# Design review: a minibinder for a mannose-6-phosphate isomerase domain protein

The target was mannose-6-phosphate isomerase type II C-terminal domain-containing protein.

Target sequence, possibly a single domain: MKKYIKEIIITIKPWGEEHLFALTKKYAAKILLIKKGHRLSLQYHNKKEETLYLQEGVLKLSIGKNNECLQSQTVHKGCIFHLPIKTVHRMEALEDSRLVEVSTPELNDVVRLDDDYRRASTRNNISKK

Starting binder: MTTKEKVYNKLEKLADDAEEAEYLVLEMYLDGDLSTEGTRVIHYGLSIMEVDIYELMKMVAAQ

Here is the predicted structure of the unmutated complex.
């Protein structure tokens, strides 16, 4: 018997968590829960296009064509923003934040340019003594 | 490369592999090869593992 009601799929992240509530071959949707003072990687997508709705909280959103030409602004509760493909972006939670993300389905399409949990460690390389 | 750096790089590779496995599990789910319940358990477990590896990387880097 086919089950029509399904439980949400949760991904734990260092900055919070993601709740995936839709995934088809045509679209995906998830809730992002970002802890105050944490930020996602500086990243872009080659094929994944997305729109985000800030449902609760306050974000600092950085956007640019590359990591050298970023512009930042504060996004307030109730606002939406769209990220076309190949748009460099980073989100930082100035308060505990909840976003709804709808996107095309290429969930593994992420190019990380800087990451507090990996790239920062590489940039701060432990010197051999 | 110091041994400290080798340990860090090994942990980073493990985290990368865990993340890749997370995406592959979702691909199985999308293709109908894995139940929703199976997906939830395996995917969540892999995400916990990835976060734990990041904490270990942080600890190694602090040495």
């Amino acid at each position: 018997m086919k089950k029509y009601i399904k439980e949400i799929i949760i991904t734990i992240k260092p900055w919070g968590e993601e709740h995936l509530f839709a995934l088809t071959k045509k679209y995906a949707a998830k809730i992002l829960l970002i802890k105050k003072g944490h930020r996602l990687s500086l990243q872009y997508h080659n094929k994944k296009e997305e729109t985000l709705y800030l449902q609760e909280g306050v974000l600092k959103l950085s956007i640019g064509k590359n990591n050298e030409c970023l512009q930042s602004q504060t996004v307030h509760k109730g606002c939406i923003f769209h990220l076309p493909i190949k748009t460099v972006h980073r989100m930082e939670a100035l308060e505990d934040s909840r976003l709804v993300e709808v996107s095309t389905p290429e969930l593994n399409d992420v190019v990380r340019l800087d990451d507090d949990y990996r790239r920062a460690s590489t940039r701060n390389n432990i010197s051999k003594k | 490369m110091t041994t400290k750096e080798k340990v860090y790089n090994k942990l980073e590779k493990l985290a990368d592999d865990a993340e890749e496995a997370e995406y592959l599990v979702l691909e199985m789910y999308l293709d109908g090869d894995l139940s929703t319940e199976g997906t939830r358990v395996i995917h969540y477990g892999l995400s916990i593992m990835e976060v734990d590896i990041y904490e270990l990387m942080k600890m190694v880097a602090a040495q």

All structures and effects described here are model-based predictions, and none was tested experimentally.

## L30M

L30M in the binder was expected to leave affinity intact, so the starting design remained the incumbent, the best design so far. On helix 1, methionine lay against target L23, T24 and K25 just as leucine had, suggesting that either nonpolar side chain suited this patch.

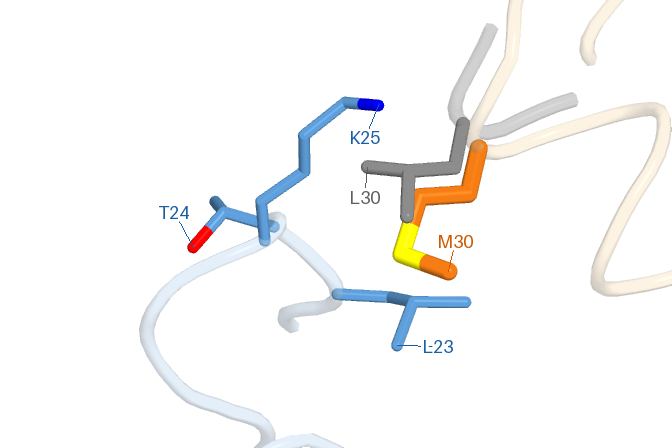
L30M, with the old side chain in gray, the new one in orange and target L23, T24 and K25 in blue. The close-ups each come from a single predicted structure, whose polar contacts are dashed; the discussion ignores those that don't recur across predictions.

## I48A

For I48A, predicted binding moved in neither direction. Shortening this helix 2 side chain removed most of its contact with target I12, perhaps cheaply because binder Y44, S47 and V51 also covered that residue.

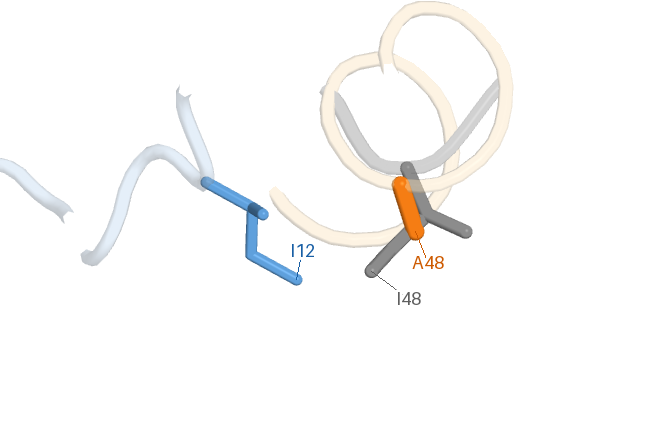
I48A beside target I12.

## T2R/E19R/S47A

According to the model, T2R/E19R/S47A likely diminished binding greatly. No reliable bound arrangement emerged. In the incumbent, loop residue T2 had no steady partner, E19 formed a salt bridge with target R112, and S47 nestled against target T11 and I12, hydrogen-bonding to the latter's backbone. Charge repulsion and the missing hydroxyl were both plausible causes, but neither was isolated.

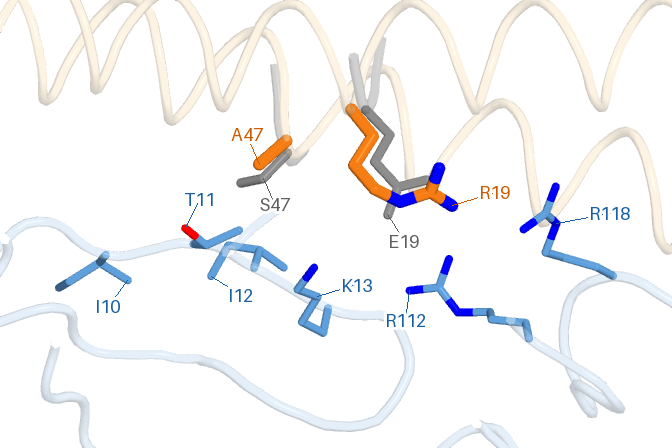
S47A and E19R with target I10, T11, I12, K13, R112 and R118.

## E12W/Y44L/V51L

Relative to the incumbent, E12W/Y44L/V51L made the modelled interaction neither stronger nor weaker. On helix 1, W12 reached target A120 and hydrogen-bonded to the backbone of target R118. On helix 2, L44 kept target I12 but lost I10, while L51 kept target P14 but lost I12 and K13. Gains and losses may have cancelled.

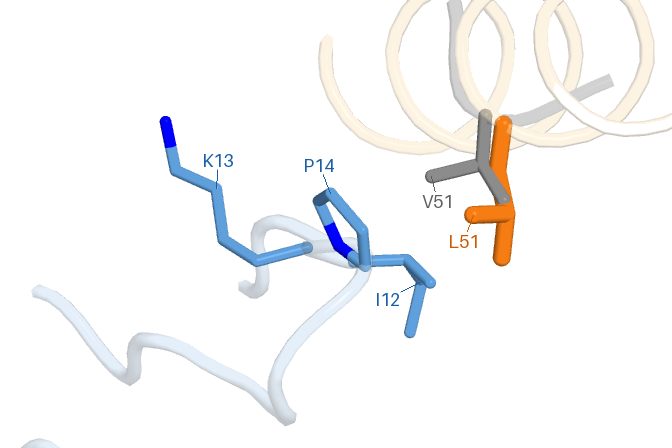
V51L with target I12, K13 and P14.

## Y8E/L26Y/A61W

In predicted binding, Y8E/L26Y/A61W put the binder on par with the incumbent. Binder position 8 traded contact with target S121 for a salt bridge to target R118, which binder W61 also touched. Binder Y26 kept target L20 and exchanged I9 for L23 and L107. Losses elsewhere, including binder R40's hydrogen bond to the target I8 backbone, possibly offset these additions.

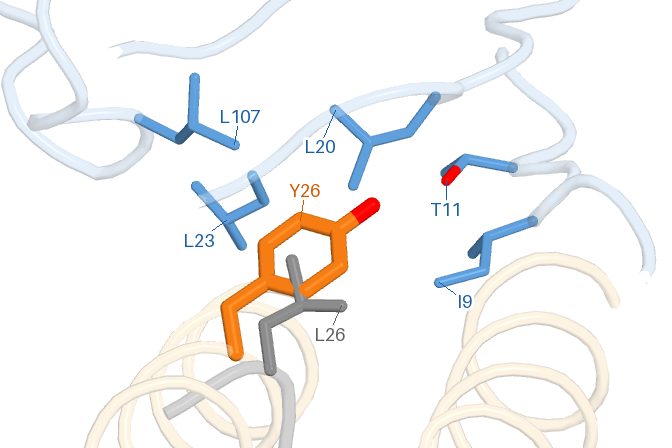
L26Y among target I9, T11, L20, L23 and L107.

## Y29Q/L30W/V51E

Y29Q/L30W/V51E was expected to lower affinity sharply, and the candidate could not be placed with confidence. The swaps took an aromatic ring away from target I9, added bulk beside target L23, T24 and K25, and put a charge where valine had met target I12, K13 and P14. Any of them could have disturbed nonpolar packing.

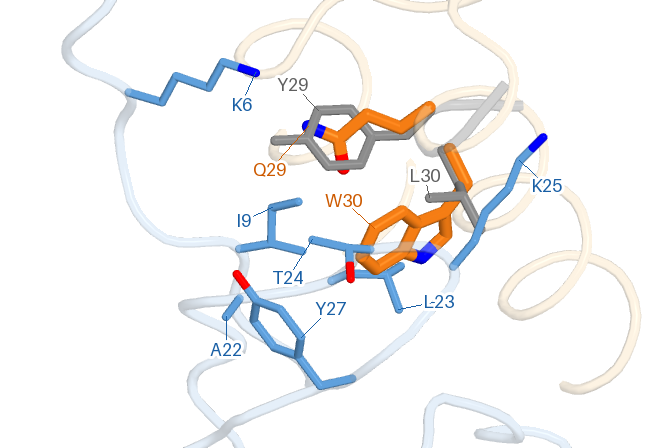
L30W and Y29Q laid onto the incumbent's pose, near target I9, L23, T24 and K25.

## Y8A/D16P/E50L

With Y8A/D16P/E50L, computed binding stayed about level. Binder position 8 lost target S121, and positions 16 and 50 both lost salt bridges to target R118. These contacts seemed dispensable here, and even proline, which usually strains a helix, was tolerated.

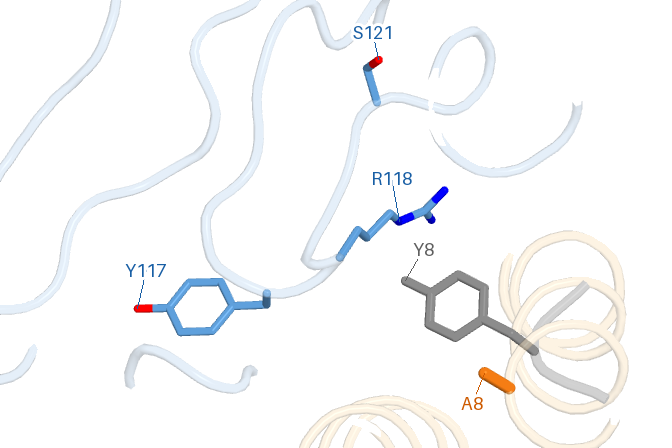
Y8A near target Y117, R118 and S121.

## D16N/L30Y/E37L

The model indicated that D16N/L30Y/E37L likely diminished binding. The swaps removed a charge paired with target R118, enlarged the side chain facing target L23, and removed an acid near the like-charged target E7. Without a trustworthy pose the cause remained open, although both candidates with an aromatic residue at binder position 30 had fared poorly.

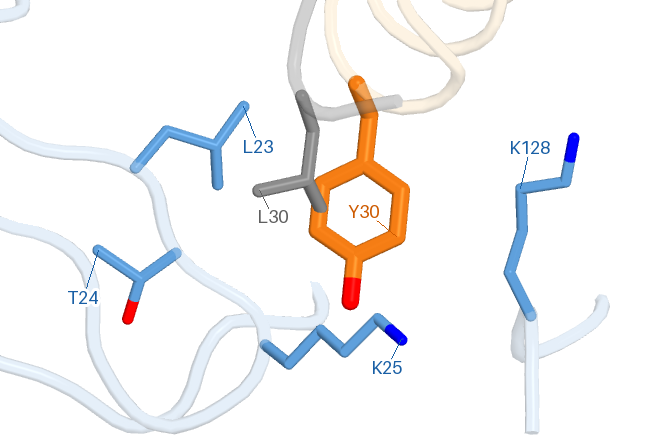
L30Y with target L23, T24, K25 and K128.

## V51F

Compared with the incumbent, V51F made the predicted interaction weaker. Phenylalanine retained valine's contacts with target I12, K13 and P14, but binder Y29 left target I9 and binder R40 lost its bond to the target I8 backbone. The ring may have been too bulky for helix 2 to settle as before.

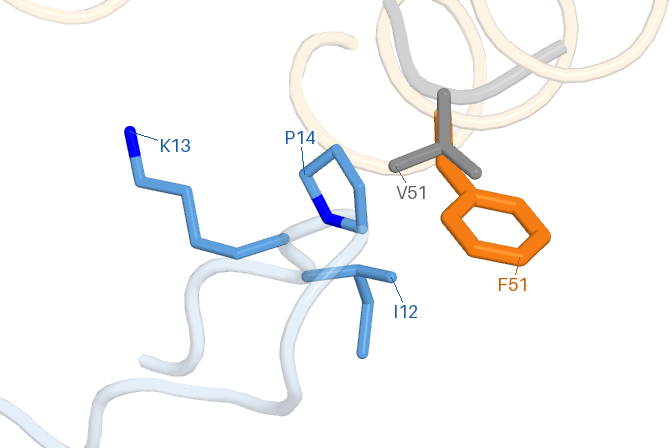
V51F against target I12, K13 and P14.

## I48L

I48L presumably left the binder on par with the incumbent, still the starting design, in modelled affinity. Both isomers rested on target I12. Together with the alanine result, this suggested an undemanding position.

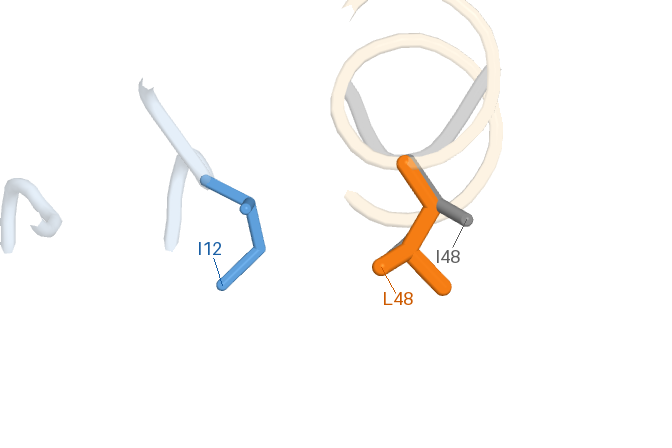
I48L next to target I12.

## Y54I

Y54I was expected to raise affinity, and this candidate became the incumbent. On helix 2, tyrosine had touched target P14 and R118 and hydrogen-bonded to the latter; isoleucine lay against target Y117 and R118. Target R119 gained a hydrogen bond from binder N9 and a salt bridge from binder E12, so the smaller side chain may have let this target loop fit better against helix 1.

The Y29 and R40 contacts that the binder lost with V51F disappeared here too, so their loss alone probably did not explain that earlier setback.

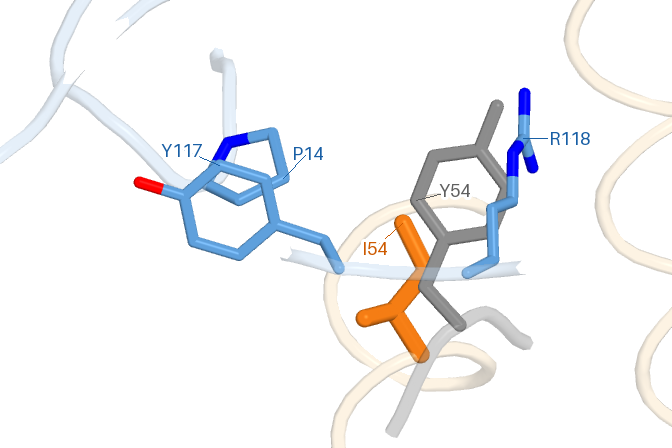
Y54I with target P14, Y117 and R118.

## A15Y

With A15Y, the direction of predicted binding was downward. On helix 1, tyrosine pressed against target R118, which alanine had only grazed. However, binder N9's hydrogen bond and E12's packing with target R119 vanished, as did a salt bridge from binder E19 to target R118. The added bulk may have displaced the loop.

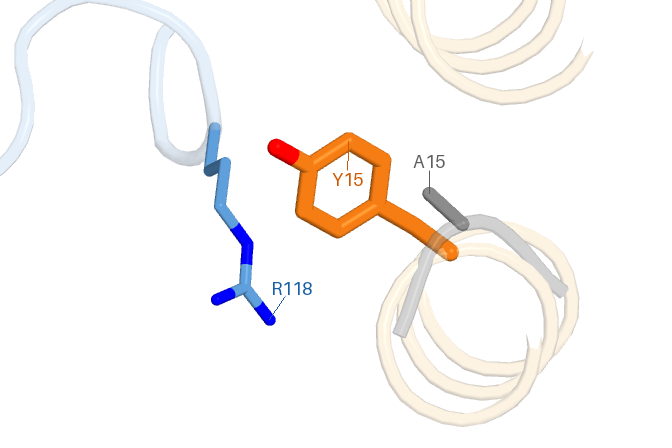
A15Y beside target R118.

## T36N

By the model's account, T36N likely enhanced binding, and it joined Y54I in the incumbent. Early in helix 2, threonine had hydrogen-bonded to target K6. Asparagine still touched that residue but bonded to the target E7 backbone instead. Binder L26 and Y29 regained target I9, and binder R40 regained the target I8 backbone, suggesting that the longer amide helped seat the binder along this stretch.

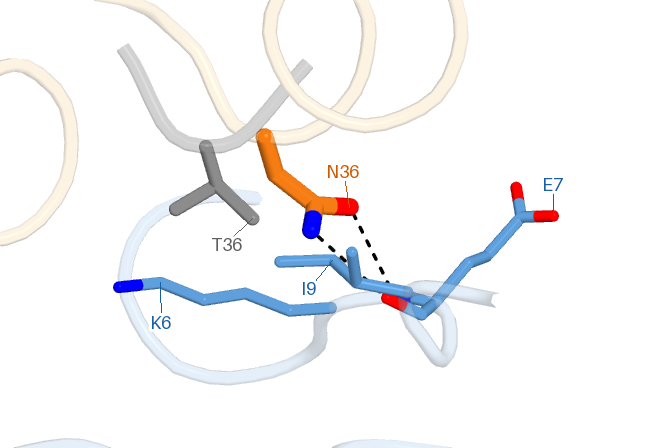
T36N with target K6, E7 and I9.

## Y29Q

Against the new incumbent, Y29Q made the computed interaction weaker. Glutamine scarcely reached target I9, and neighboring binder L30 lost target L23. A flexible polar side chain apparently could not replace the ring's broad nonpolar face.

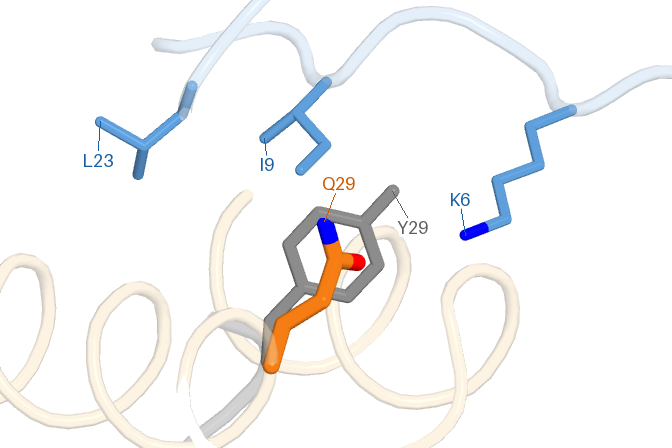
Y29Q near target K6, I9 and L23.

## D16G/D31Q/R40H

For predicted binding, D16G/D31Q/R40H made the binder inferior to the incumbent. Binder G16 gave up the salt bridge to target R118, and Q31 lost a marginal contact with target K25. Binder H40 touched only target I10, whereas arginine had spanned target E7, I8 and I9. Polar links to target R119 also disappeared. No single swap could be blamed from this candidate alone.

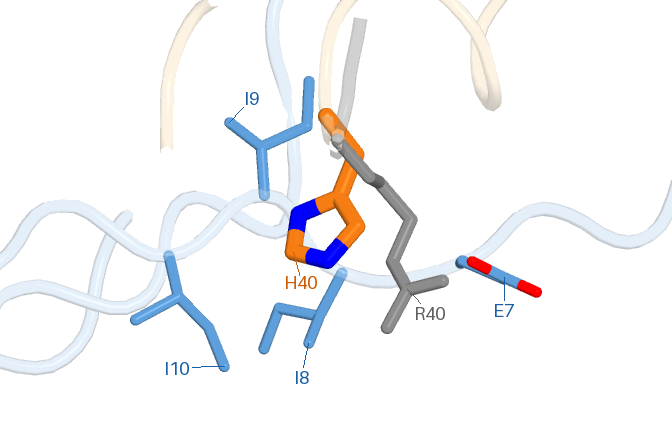
R40H, as part of the triple swap, with target E7, I8, I9 and I10.

## R40H

R40H alone was expected to lower affinity. Histidine kept the hydrogen bond to the target I8 backbone and touched target I10, but lost the salt bridge to target E7 and the packing along E7, I8 and I9. Arginine's charge and reach probably mattered, which could also account for the preceding result.

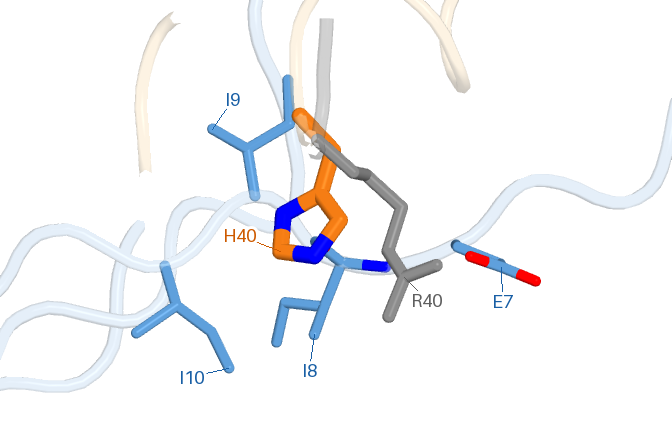
R40H alone with target E7, I8, I9 and I10.

## Y44V

Y44V brought no clear shift in predicted binding. Valine held target I10 but released I12, while binder V51 picked up target P14. As leucine had also been tolerated in combination, binder position 44 appeared not to need a ring.

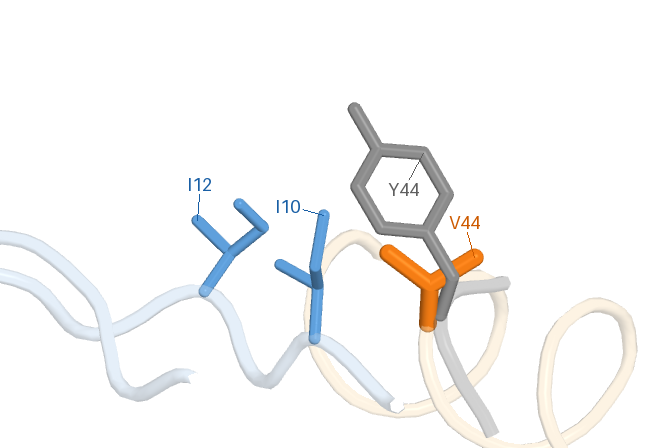
Y44V beside target I10 and I12.

## Y23K

Judging from the model, Y23K likely had no effect on binding, and it was not kept. On helix 1, lysine lost target L107, stayed against target N108 and gained a backbone hydrogen bond with it. New contacts, including one from binder D16 to target T122, may have balanced lysine's closeness to the positive target R112.

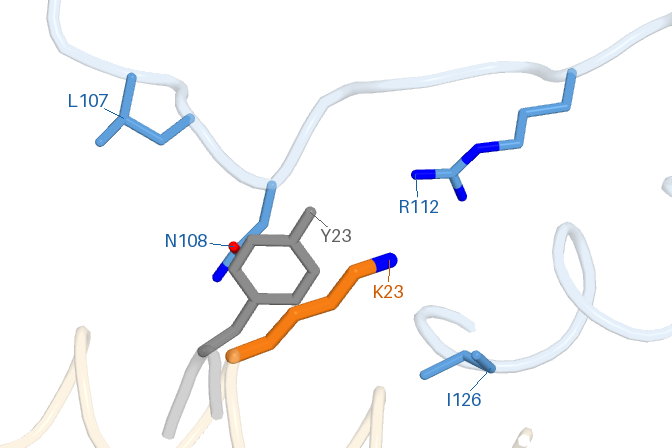
Y23K with target L107, N108, R112 and I126.

## E22Q/I48V/K58Q

Relative to the incumbent, E22Q/I48V/K58Q made the predicted interaction stronger, and all three swaps were kept. Binder position 22 still only brushed target T11, and V48 still rested on target I12. Binder Q58 hydrogen-bonded to the target Y117 backbone, where lysine had lacked a steady partner. Elsewhere, binder V51 gained target P14 and binder E19 lost its bridge to target R118. The new hydrogen bond was a plausible contributor, but no swap was tried alone.

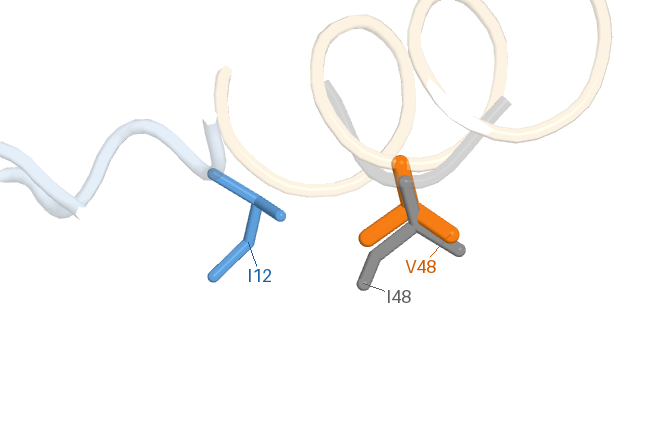
I48V against target I12.

## E22Q/T36N/I48V/Y54I/K58Q

The best design overall carried these five swaps. It had a confidently modelled interface and was predicted to bind far better than the start.

Final binder: MTTKEKVYNKLEKLADDAEEAQYLVLEMYLDGDLSNEGTRVIHYGLSVMEVDIIELMQMVAAQ

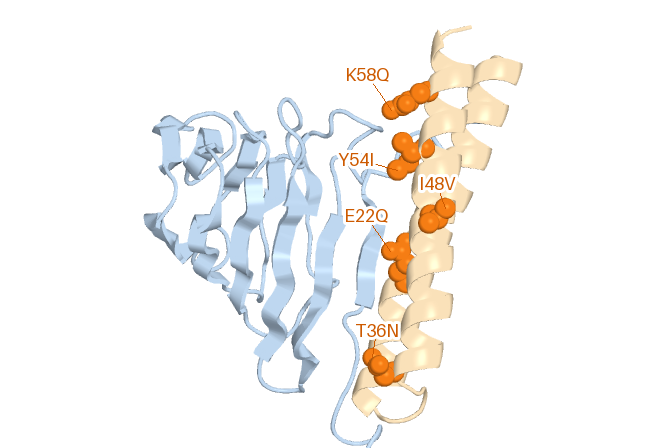
The final complex, with the target in pale blue, the binder in pale orange and the side chains that differ from the start as orange spheres.

## What this target wanted from a binder

The predictions favored laying helix 2 along target K6 through P14, pairing nonpolar cover with hydrogen bonds to the target backbone. Binder position 36 did better with asparagine, 40 with a long, positive arginine, and 51 with a compact aliphatic residue. Binder H43 and S47 also hydrogen-bonded to this stretch, though neither was varied alone. Positions 44 and 48 accepted smaller nonpolar side chains.

On helix 1, the predictions favored a ring at position 29 over target I9 and accepted leucine or methionine at 30. Near target Y117 through R119, they preferred isoleucine to tyrosine at binder position 54, with glutamine at 58 a possible help.

They argued against added aromatic bulk at binder positions 15 and 51, glutamine at 29 and histidine at 40. Reversing binder E19's charge opposite target R112, removing the binder S47 hydroxyl, and placing an aromatic at 30 or an acid at 51 also warranted caution, although each fared poorly only alongside other swaps.